# Side-chain swaps in a minibinder against a HicB family nuclease

The target is a HicB family RNase H-like nuclease from Pseudomonadota.

Target sequence: MIDPSNYNITVRKGWFDGEHCYEARVAELPDVAEYADSFEEAYALAIDTIEVTAEMLAAQGKAIPSPMIPADEYSGRVTLRLAKSLHRSLAQAADMEGVSLNQHLTNILNYYAGYAQGLEARNSSENTSWQLASQTEKQYKHLRLISTSEPNALEKQYA

Starting binder sequence: DLFDRVRAAPSNIEKVEILLAAFRADPGSRRIAQFLRYYASLASKDPDFPKERMYAIMREARQ

Backbone model:
């Protein structure tokens, strides 16, 4: 049983179709939105829409995405223990690309995070259940997206 | 059953049409209103469903 209050709900006041009202959005469920005349009402509607979404996904044999942990609870620091041969391989690849090992790893992780998000969006619009997309979504839920838009030749090679 | 018809509809736009008609016939139903708002949000991603229509439905379902 899910607890909708664990989800990341954002409520903002704004102009929506010529009406000054509150919009509630759920970070984990980007396709849905709720609108109300007060903050409290918009929040309550967001709770309702999380429950409906969970019910609809369950009827399709799908799990609702787990609540995301807020970004400010993650330091961005990860310690990896790698097999010696993998460490050597990655270090050699980074040298060939002219970047640090840390930068090379960051590029690889950004590529997988972007791929997982693209697969997730396609699965939603195609109305198909992708077991891989569900696993990659859970696998990447704790990774932060790098917000830089700079083109990266390495990312193009991996696309 | 209403929700069986909704489930069988092939697009989110068609699901909205079914739920909107049902909501207007029973505007006190919290459950119909919940699903109507849900599918209106999803339908608004379709270029054939104007966002203005989604907002109008949200206002109707709220009042």
């Amino acid at each position: 049983m899910i607890d909708p209050s664990n989800y990341n709900i954002t409520v903002r006041k704004g102009w929506f179709d010529g009406e000054h009202c509150y919009e509630a959005r759920v970070a984990e469920l980007p396709d849905v939105a709720e609108y109300a005349d007060s903050f409290e009402e918009a929040y309550a509607l967001a709770i309702d829409t999380i429950e409906v979404t969970a019910e609809m996904l369950a009827a399709q044999g799908k799990a609702i995405p787990s609540p995301m942990i807020p970004a400010d609870e993650y330091s961005g620091r990860v310690t990896l223990r790698l097999a010696k041969s993998l460490h050597r391989s990655l270090a050699q690849a980074a040298d060939m690309e002219g970047v640090s090992l840390n930068q090379h790893l960051t590029n690889i992780l950004n590529y997988y995070a972007g791929y997982a998000q693209g697969l997730e969006a396609r699965n939603s619009s195609e109305n198909t259940s992708w077991q891989l997309a569900s696993q990659t979504e859970k696998q990447y839920k704790h990774l932060r997206l790098i917000s830089t838009s700079e083109p990266n030749a390495l990312e193009k090679q991996y696309a | 059953d209403l929700f069986d018809r909704v489930r069988a509809a092939p697009s989110n736009i068609e699901k909205v049409e079914i739920l909107l008609a049902a909501f207007r016939a029973d505007p006190g139903s919290r459950r119909i209103a919940q699903f109507l708002r849900y599918y209106a949000s999803l339908a608004s991603k379709d270029p054939d469903f104007p966002k203005e229509r989604m907002y109008a439905i949200m206002r109707e379902a709220r009042q």

All structures and effects reported here come from computational prediction, and none has been measured.

## 1. Binder R30→F

R30→F is predicted to impair binding severely relative to the starting design, which remains the running best. Binder R30, in helix 3, forms a salt bridge with target D48. Phenylalanine offers that carboxylate neither a charge nor a hydrogen-bond donor, which may be why the mutant cannot be placed reliably on the target.

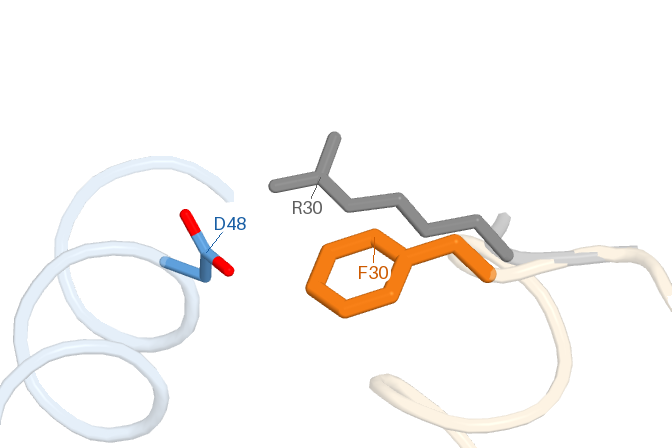
R30→F beside target D48, with the old side chain in gray, the new one in orange and target residues in blue. Here and below, any dashes link polar atoms that lie close in one sampled model; some don't hold up in repeat predictions, and the text doesn't count them.

## 2. Binder M54→A

The M54→A mutant is expected to be a much weaker binder. In the running best, M54 reaches from helix 4 to rest against target Y35. Alanine is probably too short to cover that ring, and the mutant's binding position becomes uncertain.

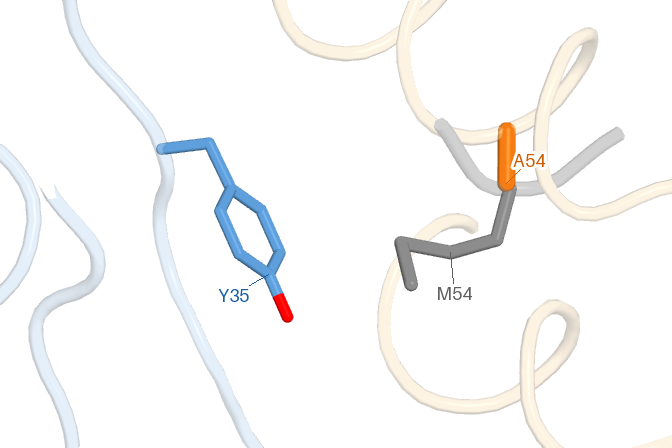
M54→A beside target Y35.

## 3. Binder M58→L

M58→L comes out behind in the prediction. Binder M58 lies one helical turn beyond M54 and also leans on target Y35. Leucine keeps the hydrophobic character, yet gives no dependable model of the complex. Its branched side chain may fit here less easily than a slender, flexible one.

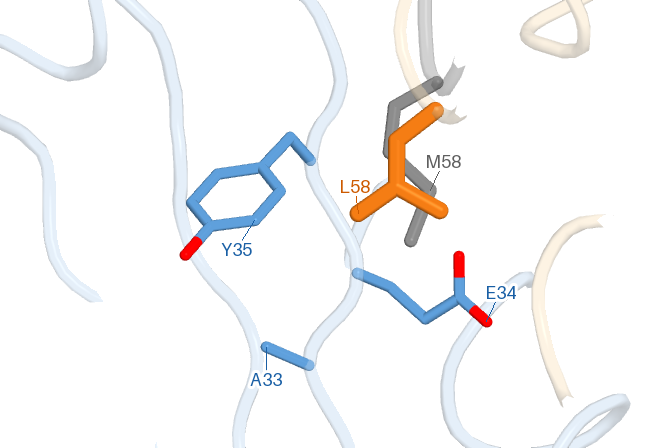
M58→L near target A33, E34 and Y35.

## 4. Binder R30→K and Y39→R

Together, R30→K and Y39→R are expected to weaken binding greatly. Both sit in helix 3, where R30 pairs with target D48 and Y39 only grazes target M56. Lysine keeps the charge but has less reach than arginine, while the second swap puts a charge near a hydrophobic side chain. The mutant has no trustworthy placement, and either swap could be responsible.

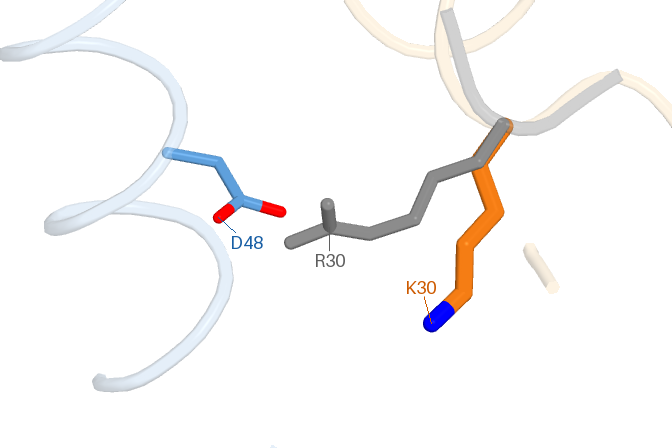
R30→K near target D48, with the mutant superimposed on the earlier design's pose.

## 5. Binder Y38→F

Y38→F leaves predicted binding essentially unchanged, and the running best keeps its tyrosine. Either ring extends from helix 3 to lie against target V32, V52, T53 and M56. The hydroxyl therefore seems dispensable on this largely nonpolar patch.

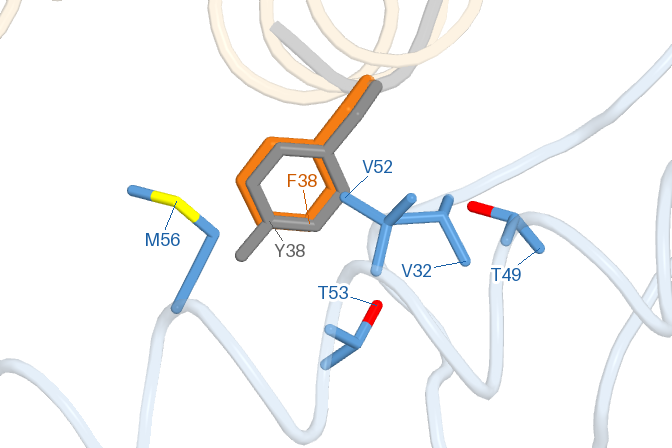
Y38→F among target V32, T49, V52, T53 and M56.

## 6. Binder R62→K

With R62→K, the design falls far behind in the prediction, and its position on the target is unresolved. Binder R62, in the C-terminal loop, only brushes target Y35, A36 and E41. Such light contacts do not explain so large an effect from a swap that preserves charge.

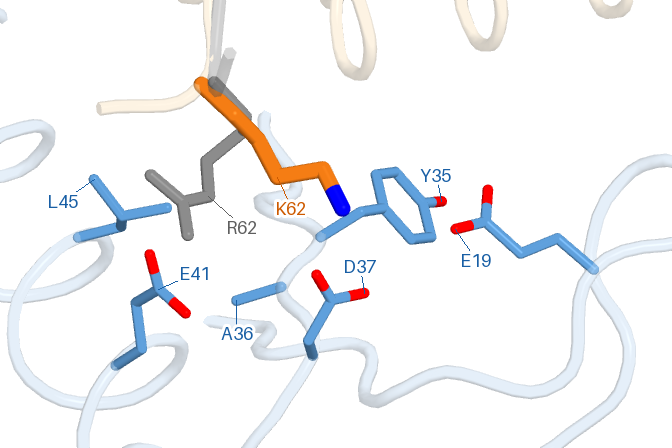
R62→K, overlaid on the earlier design's pose, near target E19, Y35, A36, D37, E41 and L45.

## 7. Binder M58→Y

M58→Y is predicted to impair binding sharply. It replaces the methionine lying against target Y35 with a bulky, rigid ring, and no convincing complex emerges. Taken with the leucine mutant, this suggests that the space beside the target's strand suits an unbranched chain.

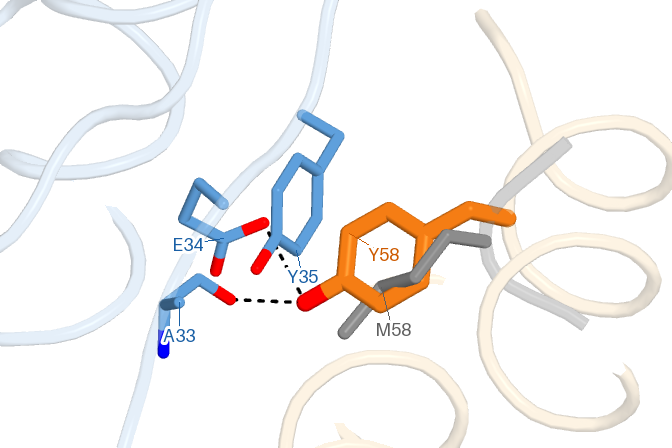
M58→Y near target A33, E34 and Y35.

## 8. Binder E52→H

The E52→H mutant is expected to be a stronger binder and becomes the running best. Binder E52, in helix 4, makes only glancing contact with D17 in a target loop, and both are acidic. Histidine sits against D17 and forms a hydrogen bond with it. The gain plausibly comes from replacing a like charge with a polar partner.

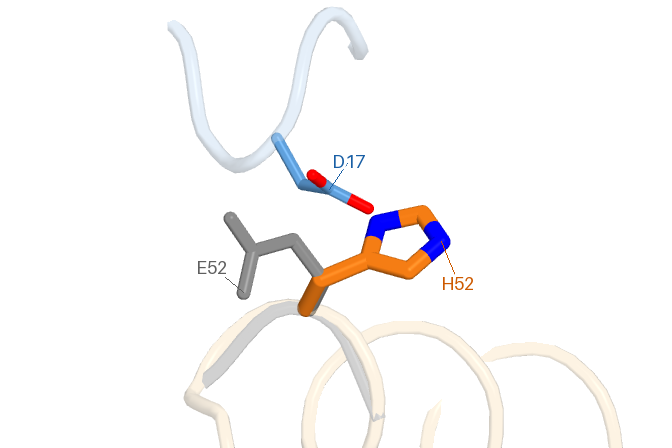
E52→H beside target D17.

## 9. Binder R37→E and R59→W

The combination of R37→E and R59→W comes out far behind the running best in the prediction. Binder R37, in helix 3, forms a salt bridge with target E34, while R59, in helix 4, pairs with target D17 and E19. Glutamate reverses one charge and tryptophan removes the other. Both changes look unsuited to these acidic surroundings, but the mutant has no reliable pose and their effects cannot be separated.

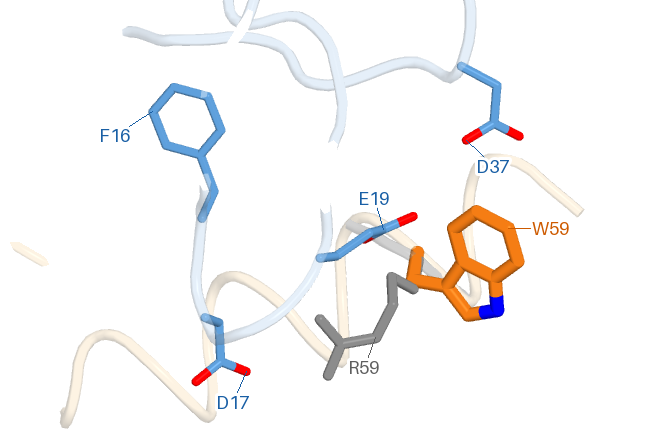
R59→W near target F16, D17, E19 and D37, with the mutant placed on the earlier design's pose.

## 10. Binder Q34→D and R62→A

Q34→D with R62→A is expected to give a far weaker binder, whose placement is uncertain. Binder Q34, in helix 3, touches target V52. In the current running best, R62 is well engaged: it forms a salt bridge with target E19, donates a hydrogen bond to the backbone of target Y35, and lies along Y35 and A36. Alanine cannot supply those polar bonds, and aspartate brings negative charge near target D48. Either or both may contribute.

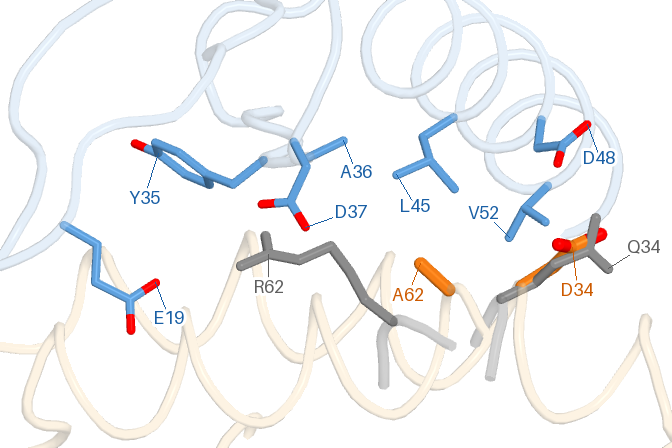
Q34→D and R62→A with target E19, Y35, A36, D37, L45, D48 and V52.

## 11. Binder Q34→N and M58→K

Q34→N and M58→K together are predicted to improve binding, and both enter the running best. The shorter amide at binder position 34 contacts target D48 instead of V52. K58 keeps methionine's contact with target Y35 and adds a hydrogen bond to the backbone of target A33. Lysine, unlike leucine or tyrosine, offers an unbranched chain with a charged tip, which may suit this spot, although neither swap is tested alone.

Elsewhere, binder R37 gains contact with target L45. Binder Y38 and S41 lose touch with target V32, and S41 gives up its own hydrogen bond to the A33 backbone.

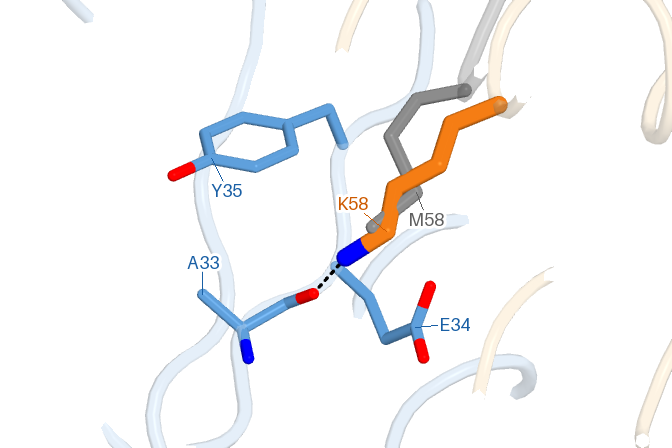
M58→K beside target A33, E34 and Y35.

## 12. Binder R59→A

In the prediction, R59→A comes out far behind. Arginine lies against target E19 and forms salt bridges with it and D17, whereas alanine makes no consistent contact with the target. Binder L42 now reaches target D31 and binder R62 reaches target L45, but these additions apparently cannot replace the lost charge pairing.

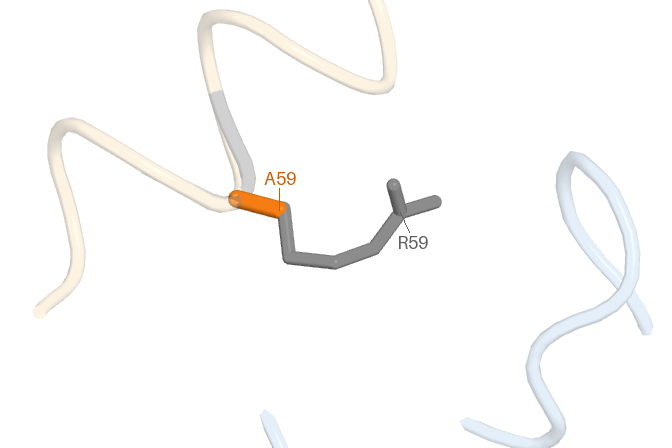
R59→A, with the old binder laid onto the new pose and no target residue near enough to be drawn.

## 13. Binder Y38→I

Y38→I is expected to make a stronger binder, and it is carried forward as the running best. Tyrosine at this stage contacts target V52, T53 and M56, while isoleucine keeps V52 and M56 and exchanges T53 for T49. Binder N34 moves from target D48 to V52, binder Y39 settles against target M56, and binder S41 regains target V32. Binder R37 leaves target L45. Since phenylalanine makes no appreciable difference here, the benefit may come from a compact aliphatic group that lets helix 3 seat more snugly.

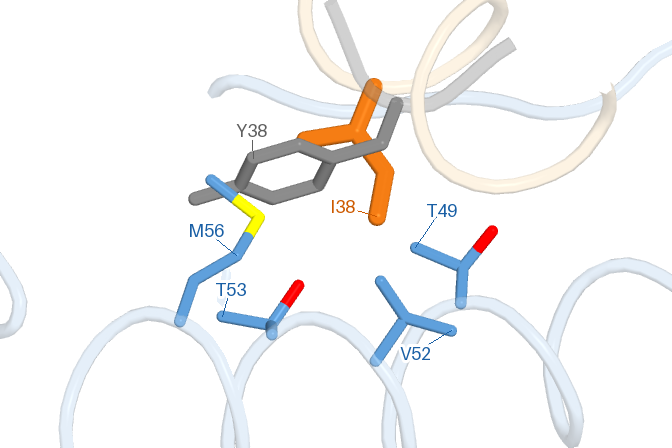
Y38→I among target T49, V52, T53 and M56.

## 14. Binder R37→E and K45→R

Pairing R37→E with K45→R is predicted to impair binding heavily, and the complex is no longer well defined. In the running best, R37 forms a salt bridge with target E34 and a hydrogen bond with target T49. Binder K45, farther along helix 3, pairs with target D31. Arginine preserves that charge, whereas glutamate would face another acid. The reversal is thus the likelier cause, though the swaps are not separated.

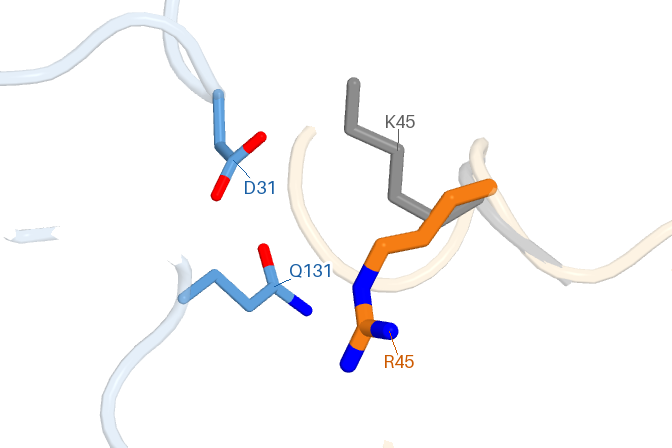
K45→R near target D31 and Q131, with the mutant superimposed on the earlier design's pose.

## 15. Binder R37→L

R37→L on its own is expected to give a much weaker binder, with no secure placement. Leucine can provide nonpolar contact but cannot bond to target E34 or T49 as arginine does. Together with both glutamate-containing mutants, this suggests that position 37 needs a positive, hydrogen-bonding side chain, and that merely avoiding an acid is not enough.

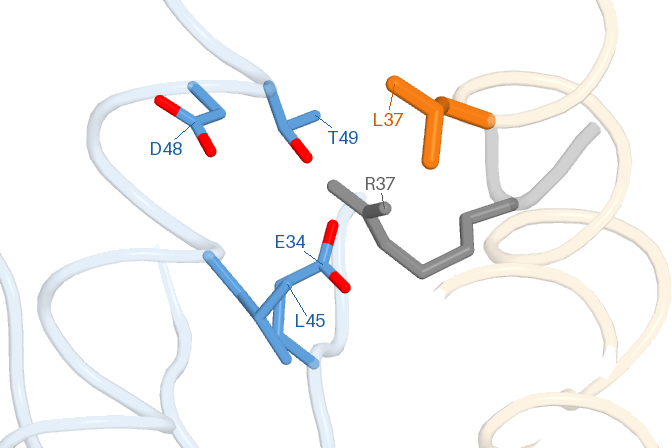
R37→L near target E34, L45, D48 and T49.

## 16. Binder F35→Y

The F35→Y mutant comes out about level in the prediction, so phenylalanine stays. Both rings project from helix 3 onto target V52 and M56, and tyrosine adds a hydrogen bond to target E55. That bond may gain little over the bonds both groups could make with water.

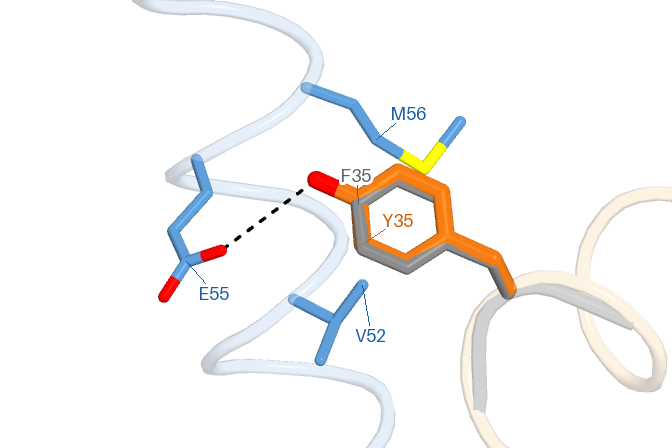
F35→Y beside target V52, E55 and M56.

## 17. Binder R59→M

R59→M is predicted to impair binding by a wide margin. Methionine contacts target C21 and Y35 in place of the salt bridges to D17 and E19, and the binder shifts on the target. Binder S41 loses target V32, and binder R62 loses its hydrogen bond to the backbone of target Y35. With alanine also faring poorly, charge rather than length alone appears to hold this position.

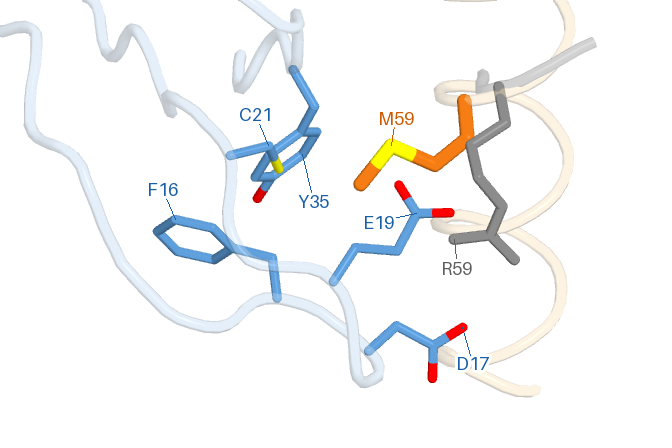
R59→M near target F16, D17, E19, C21 and Y35.

## 18. Binder S41→L

A far weaker binder is expected from S41→L. Serine, in helix 3, touches target V32, whereas leucine spreads across target D31, V32 and A33. Binder L42 also gains contact with target D31, and binder K58 gains a salt bridge with target E34. These added contacts do not explain the loss, though a bulky nonpolar group may crowd the target's loop.

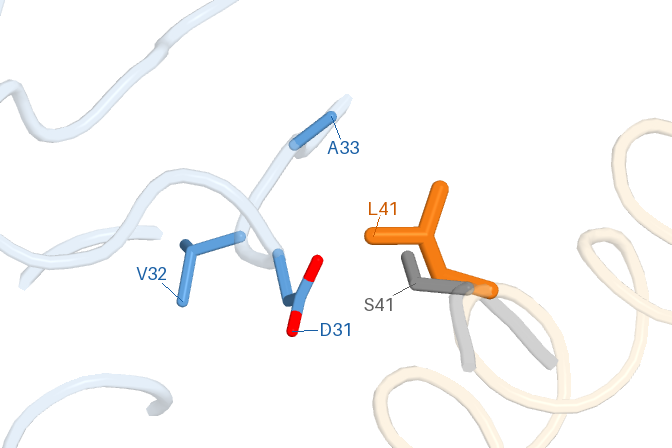
S41→L against target D31, V32 and A33.

## 19. Binder H52→F

H52→F comes out behind in the prediction, and histidine is retained. Phenylalanine cannot form histidine's hydrogen bond to target D17 and hardly contacts that residue. As the original glutamate also trails histidine, the position seems to reward a hydrogen-bond donor more than a ring alone.

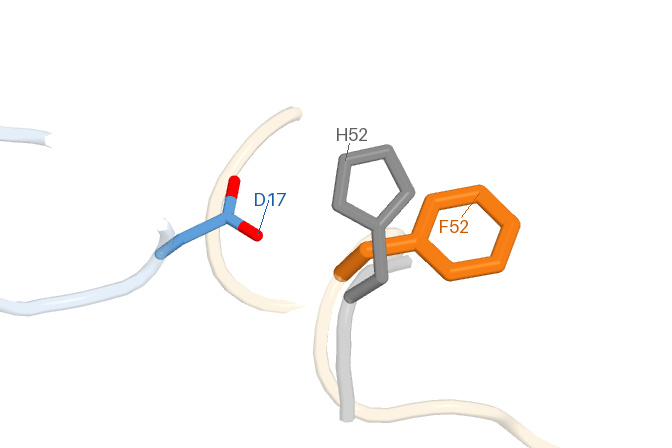
H52→F beside target D17.

## Final design

The best design overall is the mutant from section 13, carrying Q34→N, Y38→I, E52→H and M58→K. It is expected to be a much stronger binder than the starting design, and its interface is modelled with confidence.

Final binder sequence: DLFDRVRAAPSNIEKVEILLAAFRADPGSRRIANFLRIYASLASKDPDFPKHRMYAIKREARQ

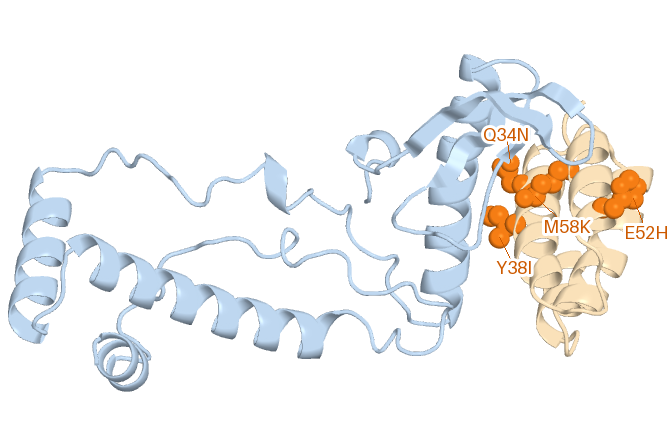
The final complex, with the target in pale blue, the binder in pale orange and side chains that differ from the start as orange spheres.

## What the target wants from a binder

The predictions favor positive side chains facing the target's acidic residues. In helix 3, binder R30 pairs with target D48, R31 with E55, R37 with E34, and K45 with D31. At the C-terminal end, binder R59 pairs with target D17 and E19, and R62 with E19. Single swaps support arginine at positions 30, 37, 59 and 62, and at 62 even lysine is a poor substitute.

The target's patch around V52 and M56 favors nonpolar partners: an aromatic ring at binder position 35 and isoleucine at 38, with Y39 alongside. Target Y35 favors long, flexible neighbours, namely methionine at binder position 54 and an unbranched chain at 58, while binder Y55 covers target F16, D17 and Y35. Lysine at 58 and asparagine at 34 are supported only as a pair. Histidine at binder position 52 supplies a hydrogen bond to target D17.

The predictions argue against neutralizing or reversing the tested arginines, shortening M54, placing leucine or tyrosine at 58, and replacing the small S41 with leucine. Added contacts alone do not ensure better predicted binding. The favored design combines matched charges and well-placed hydrogen-bond donors with hydrophobic side chains sized to fit.